Researcher: The target is glucosamine 6-phosphate N-acetyltransferase from Poales, possibly just one domain of it, and the binder is a 94-residue helical minibinder.

Target sequence: MTQTQACFADLATLGDNHYVGVIEDPVSGRILASGSVLIERKFIRGGCKVGHIEDVVVDKAARRIHLGQRIVDHLVHYAKTIGCYKVILDCKPDLRGFYKKCGFVESNVQMALYF

Starting binder: SPEMREAMRRLRRALREGQRLSRRAEEEMGGMSRAERLALAEEMLRARHRLAKQFFQLRRVSAEQGASESVRQLIREAARELRVMSELHAQLRQ

Computed backbone of the complex, before any changes:
């Protein structure tokens, strides 16, 4: 598979709140990378939007051809297009360098309470 | 592995639910009132969310453990159904 044969497939947005994007091999139909954006609509001041990137998964072979950066860039572009004023995500510490290359900066920490 | 088998089972269940709603929309939409179409659209949103959740769960397990052709096929089928459900949802809301 070559990088020029991989293309984005939009699994379509349902009600503007859950976008799912994939990169497929157009010959085999294999899903090489995938991710989602959840749209948080704030009710203050007419419904400002925040995009939450979730579920970024890149197949092992696709990591060598930069599909991780490409799926993230695609999700960010989608969020900008629908009017999000920012996009946020959580990641393991060892992925900070990767997301920094995608244009993200560290902002806050996640706190979790498990039941 | 037990984790892979459980992720596949969950995805198959969500996929069958999505396919059932898709068939219902395709077969019945023309005879539905607007209120009925919007009610089905709401069901489709919830079912698609569940399907997407299980799709990504199996994707994660597959990236960690490797995937057989049957796992890859199920992932492709789920991706196709996610698209079908989005198209039908848009039609229901016209």
């Amino acid at each position: 598979m070559t990088q020029t044969q991989a293309c984005f497939a939009d699994l379509a947005t349902l009600g503007d709140n859950h976008y799912v994007g994939v990169i497929e091999d157009p010959v085999s139909g294999r899903i090489l990378a995938s991710g989602s954006v959840l749209i948080e609509r704030k009710f203050i001041r007419g419904g400002c939007k925040v995009g939450h990137i979730e579920d970024v998964v890149v197949d092992k072979a696709a990591r060598r051809i930069h599909l991780g950066q490409r799926i993230v860039d695609h999700l960010v572009h989608y969020a900008k297009t629908i009017g999000c004023y920012k996009v946020i995500l959580d990641c393991k510490p060892d992925l900070r360098g990767f997301y920094k290359k995608c244009g993200f900066v560290e902002s806050n920490v996640q706190m979790a309470l498990y039941f | 592995s037990p984790e892979m088998r459980e992720a596949m089972r969950r995805l198959r269940r969500a996929l069958r639910e999505g396919q059932r709603l898709s068939r219902r929309a395709e077969e019945e939409m023309g005879g539905m009132s607007r209120a009925e179409r919007l009610a089905l659209a709401e069901e489709m949103l919830r079912a698609r969310h569940r399907l997407a959740k299980q799709f990504f769960q199996l994707r994660r397990v597959s990236a960690e453990q490797g995937a057989s052709e049957s796992v890859r096929q199920l992932i492709r089928e789920a991706a196709r159904e996610l698209r079908v459900m989005s198209e039908l949802h848009a039609q229901l809301r016209q």

What is the site like?

Modeller: All structures and binding outcomes here are computed, not measured. The site consists mostly of strands and loops. The target offers hydrophobic L14, V20, I31 and V57, a stretch of small residues from S34 to S36, acidic D55 and D59, and basic R30. The binder's second and third helices lie across this surface.

Researcher: What does F56W do in the binder's second helix?

Modeller: It is predicted to destabilize the complex greatly. The phenylalanine lies against target V20, S34, G35, S36 and D55, whereas the tryptophan design has no reliable placement on the target. The larger ring probably fits this patch poorly.

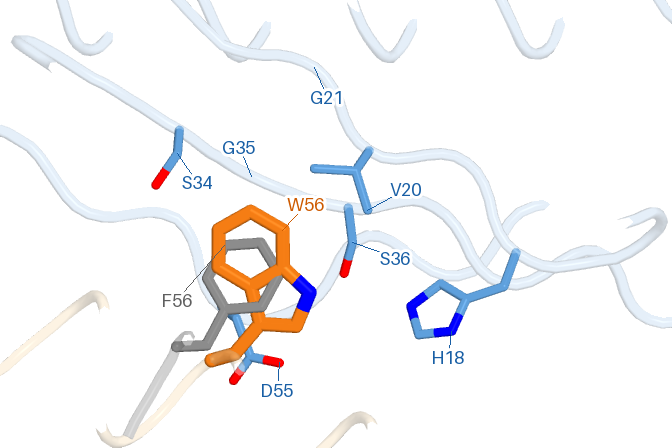
F56W is shown with the old side chain gray, the new one orange, and target residues including V20, S34, G35, S36 and D55 blue. Each close-up shows one of several predicted models, with close polar atoms joined by dashes; the text counts only contacts that most of the models share.

Researcher: And A63K, further along that helix?

Modeller: Predicted binding is much weaker than for the starting design. Alanine only grazes target V57 and R63, and with lysine the bound arrangement becomes uncertain. A positive charge beside the target's R63 may be repelled.

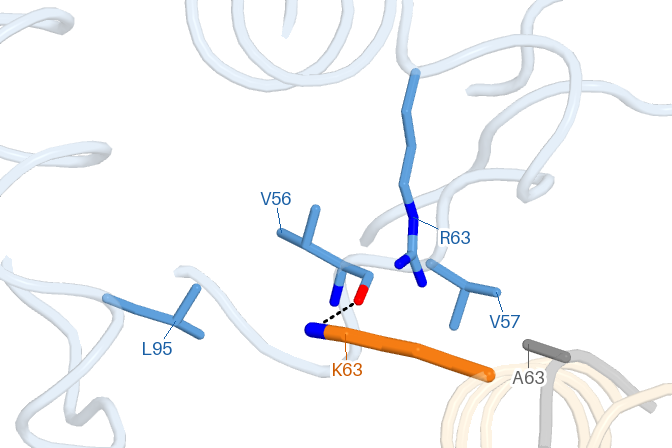
A63K is shown near target V57 and R63.

Researcher: How about F56Y?

Modeller: This design is expected to be a far weaker binder than the start, which remains the running best. Phenylalanine's fit over target V20 and S34 to S36 gives way to a complex that cannot be modelled with confidence. Tyrosine adds only a hydroxyl, suggesting little tolerance for extra size or polarity.

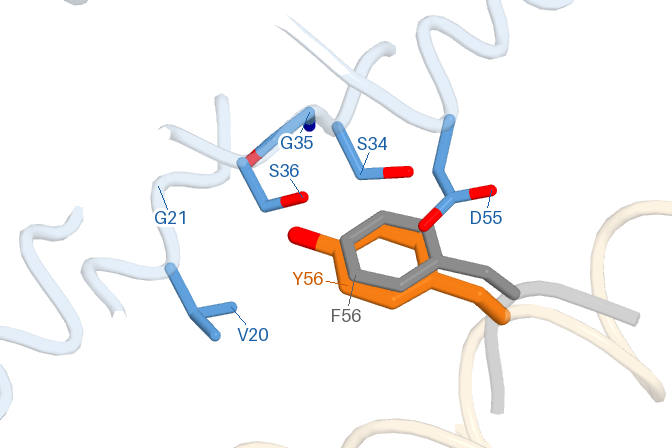
F56Y is shown against target V20, S34, G35, S36 and D55.

Researcher: What happens with R48G, also in the second helix?

Modeller: It is predicted to stabilize the complex and becomes the running best. Arginine hydrogen-bonds to the backbone of target L11 and A12 and rests against L14, which glycine hardly reaches. Elsewhere, binder H49 now settles against target H18, and binder S86 hydrogen-bonds to the backbone and side chain of target T13. Removing the long side chain may let these neighbours seat better, outweighing glycine's usual cost in a helix.

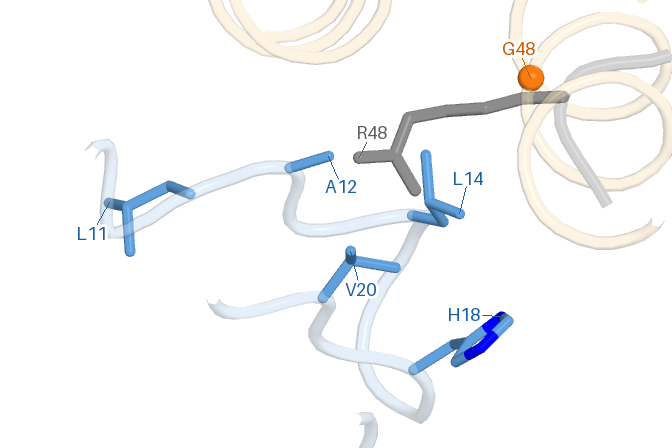
R48G is shown beside target L11, A12 and L14.

Researcher: With R48G kept, what does R72H do in the third helix?

Modeller: Predicted binding is stronger, making R48G+R72H the running best. Arginine presses against target R30, bringing like charges together. Histidine, mostly neutral, keeps the contact, while binder E69 gains a salt bridge to R30 and binder R76 a hydrogen bond to the backbone of target S28. Relief of charge repulsion is a likely explanation.

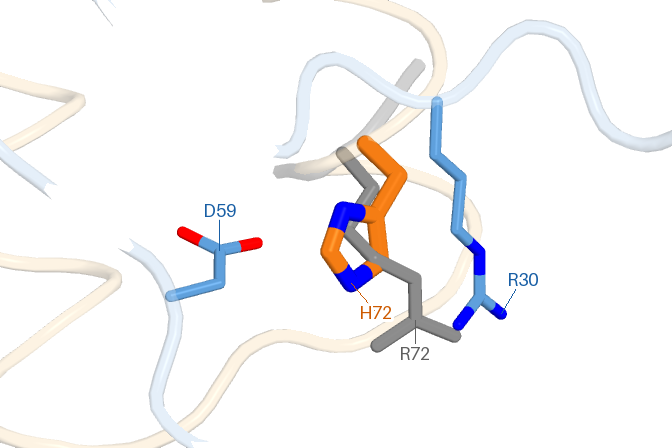
R72H is shown with target R30 and D59.

Researcher: What about adding L82M in the same helix?

Modeller: Predicted binding is about the same. Leucine touches target L14, while methionine reaches V20 instead. One hydrophobic contact seems to substitute for another, and leucine stays.

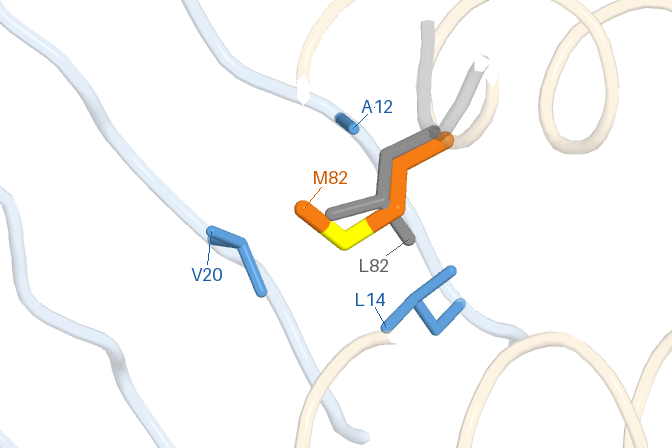
L82M is shown among target A12, L14 and V20.

Researcher: And L45I in the second helix?

Modeller: It is expected to bind about as well as the running best and is not kept. Isoleucine preserves leucine's contact with target L14 and also meets G15, an addition that apparently matters little.

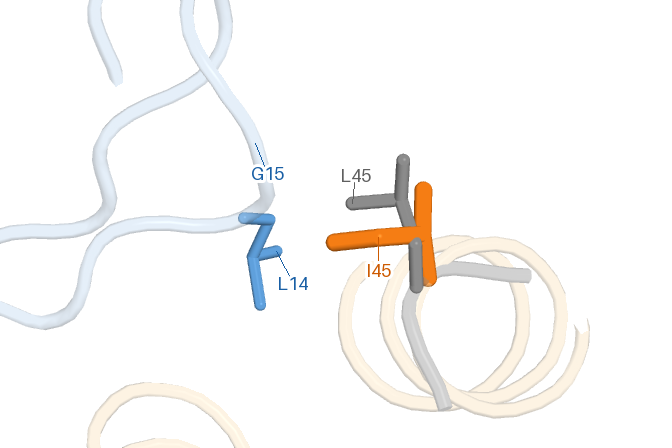
L45I is shown next to target L14 and G15.

Researcher: What does S68N do in the loop between those helices?

Modeller: The predicted stability of the complex is essentially unchanged, so serine stays. Neither side chain engages the target consistently. Binder R76 loses its hydrogen bond to the backbone of target S28, at no evident cost.

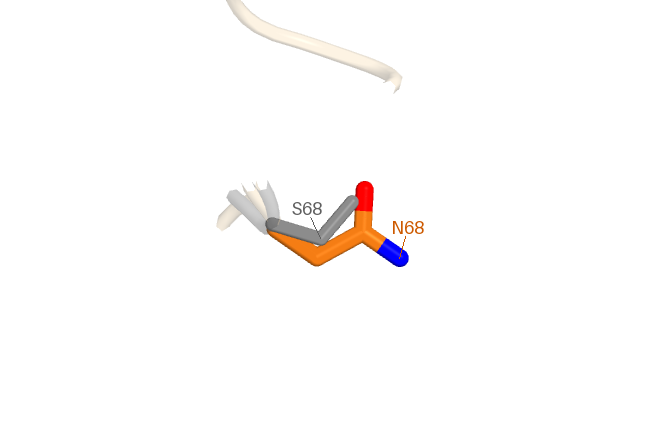
S68N is shown with no target residue close enough to draw.

Researcher: How does R59Y fare in the second helix?

Modeller: It is predicted to destabilize the complex. Arginine lies against target I31 and V57, hydrogen-bonds to their backbones and to S34, and forms a salt bridge with D59. Tyrosine hydrogen-bonds to the backbone of target I31, L32, A33 and D59 and packs broadly, but cannot form that bridge. Other contacts rearrange: binder H72 gains a hydrogen bond to target R30, for example, while binder E69 loses its bridge there. The new contacts apparently fail to repay the lost charge pairing.

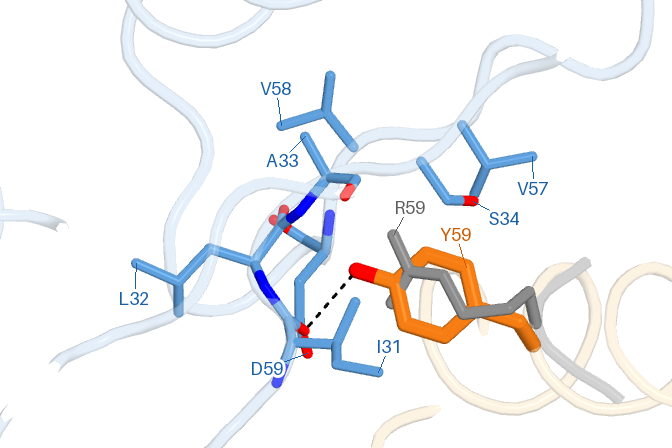
R59Y is shown with target I31, L32, A33, S34, V57 and D59.

Researcher: And R59Q?

Modeller: This design is expected to be a weaker binder than the running best. Glutamine keeps the hydrogen bond to target S34 and contact with V57, but loses the backbone bonds and the bridge to target D59. Binder R76 also releases target S28. A shorter, neutral side chain seems unable to do arginine's whole job.

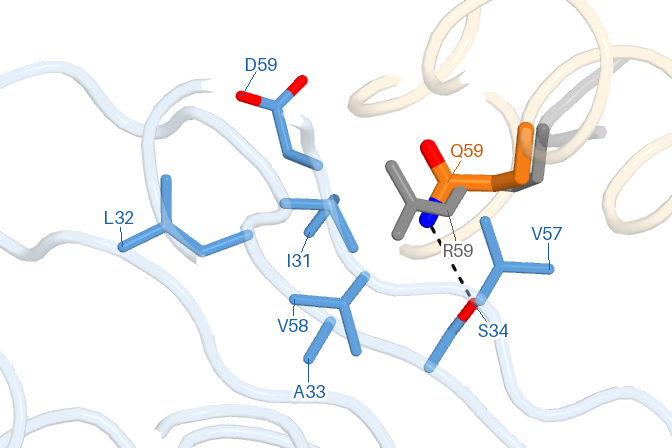
R59Q is shown near target I31, S34, V57 and D59.

Researcher: What about R60A, one position along?

Modeller: Predicted binding hardly changes, and the mutation is not carried forward. Arginine's salt bridge to target D55 disappears, alanine just brushes target V57, and binder L82 leaves target L14. That bridge appears to contribute little.

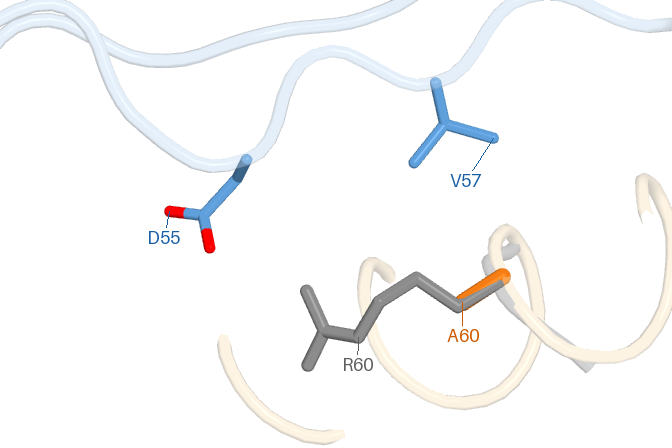
R60A is shown beside target D55 and V57.

Researcher: What does F56W do now that R48G+R72H is in place?

Modeller: Predicted binding is weaker than for the running best. Here tryptophan has a defined position, touching and hydrogen-bonding to target D55, but it lacks phenylalanine's contacts with V20 and S34 to S36. Binder R60 also loses its bridge to D55, among other losses. Again the larger ring seems unable to settle on the patch.

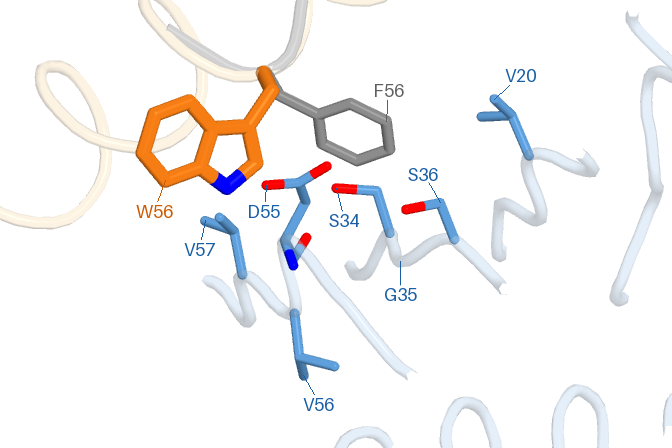
F56W is shown with target V20, S34, G35, S36 and D55.

Researcher: And A63E?

Modeller: It is predicted to leave the complex about as stable, so alanine stays. Where alanine skims target V57, V58 and K60, glutamate rests on V57 and forms a salt bridge with target R63. This suggests that lysine's problem is charge more than size, although A63K belongs to a different background.

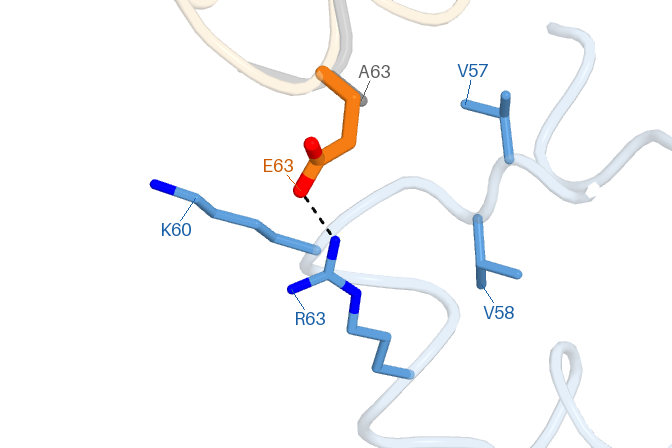
A63E is shown among target V57, V58, K60 and R63.

Researcher: How does R59K compare with the running best?

Modeller: It is expected to be a weaker binder. Lysine retains the bridge to target D59, the backbone bond to I31 and contact with V57. It loses the hydrogen bonds to S34 and the V57 backbone, along with packing against I31. Charge alone seems insufficient, probably because arginine's flat, branched tip can donate hydrogen bonds across a wider span.

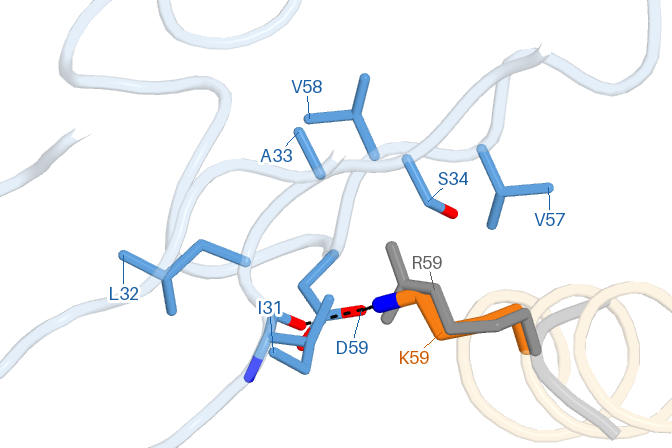
R59K is shown with target I31, S34, V57 and D59.

Researcher: What happens with R60N?

Modeller: Predicted binding stays level, and arginine remains. Like alanine, asparagine gives up the bridge to target D55 and scarcely meets V57, while binder L82 loses contact with target L14. The position again looks tolerant.

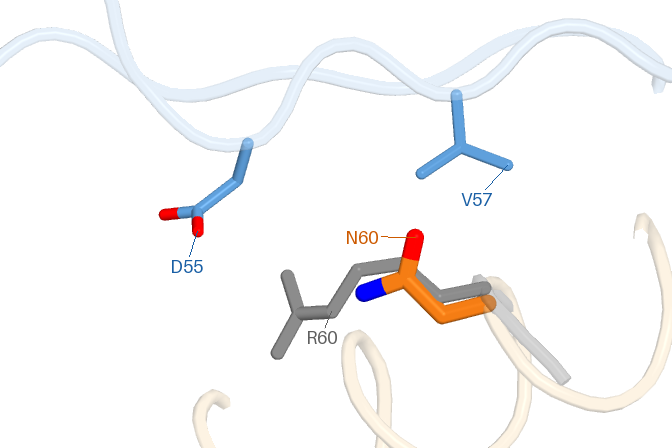
R60N is shown near target D55 and V57.

Researcher: And S86T in the third helix?

Modeller: Expected binding is similar, so serine stays. Serine sits against target A12 and T13 and hydrogen-bonds to T13, whereas threonine only grazes L11 and T13. Among other shifts, binder F55 moves from target V22 and S34 to I31. The contacts do not clearly explain why these losses cost so little.

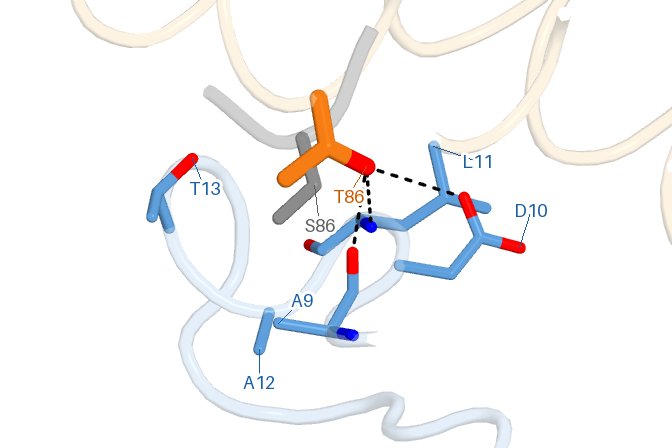
S86T is shown alongside target L11, A12 and T13.

Researcher: What about Q54A in the second helix?

Modeller: It is predicted neither to stabilize nor to destabilize the complex appreciably, and is not kept. Neither glutamine nor alanine makes lasting contact with the target.

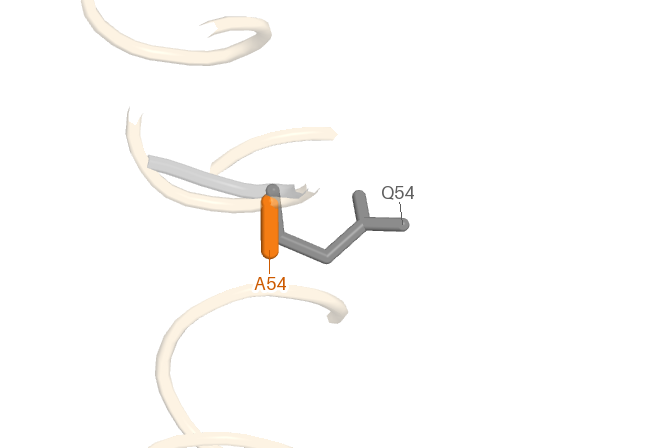
Q54A is shown without target residues, as none lies close enough.

Researcher: And H49Y in that helix?

Modeller: Predicted binding is comparable to the running best, so histidine stays. Histidine touches and hydrogen-bonds to target H18. Tyrosine still touches H18 but bonds to the backbone of target L14 and leans on that residue, which binder L82 no longer contacts. The gains and losses may cancel.

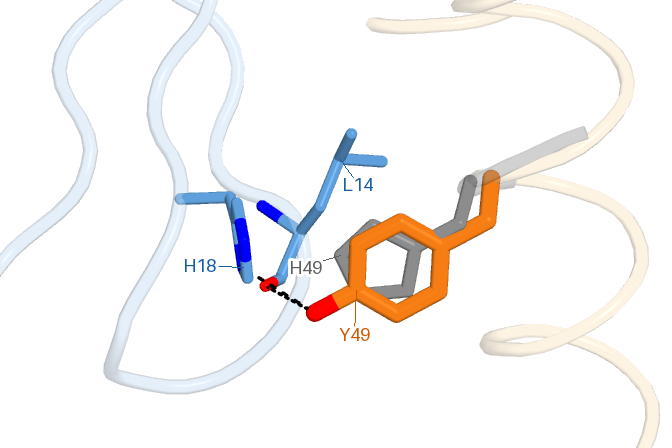
H49Y is shown with target L14 and H18.

Researcher: Which design is best overall?

Modeller: R48G+R72H, which has a confidently modelled interface and is expected to be a much stronger binder than the start.

Its sequence is: SPEMREAMRRLRRALREGQRLSRRAEEEMGGMSRAERLALAEEMLRAGHRLAKQFFQLRRVSAEQGASESVHQLIREAARELRVMSELHAQLRQ

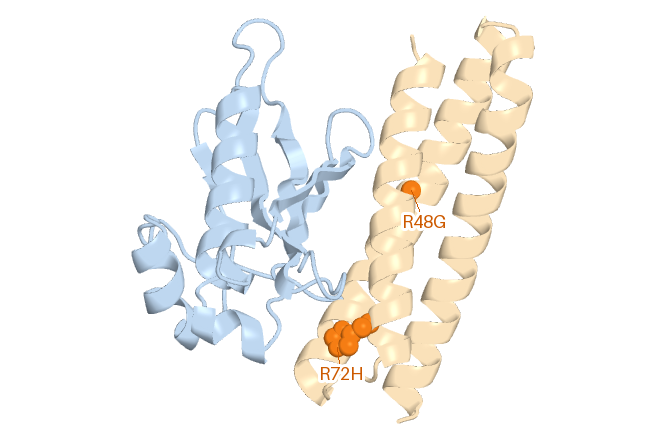
The whole complex is shown with the target pale blue, the binder pale orange, and the changes R48G+R72H as orange spheres.

Researcher: What does this target want from a binder?

Modeller: The predictions favor an interface built around binder F56 and R59. Position 56 suits phenylalanine, lying over target V20 and S34 to S36, rather than tyrosine or tryptophan. Position 59 suits arginine, which combines a bridge to target D59 with hydrogen bonds to I31, S34 and V57; lysine, glutamine and tyrosine all fall short.

Around that core, they favor glycine over arginine at binder position 48, near target L14, and histidine over arginine at 72. Positive charges facing target R30 or R63 seem best avoided. Binder positions 45 and 82 accept the similar hydrophobic residues tried, and 49, 54, 60, 68 and 86 tolerate their substitutions without benefit. An added salt bridge or hydrogen bond does not by itself mean stronger predicted binding.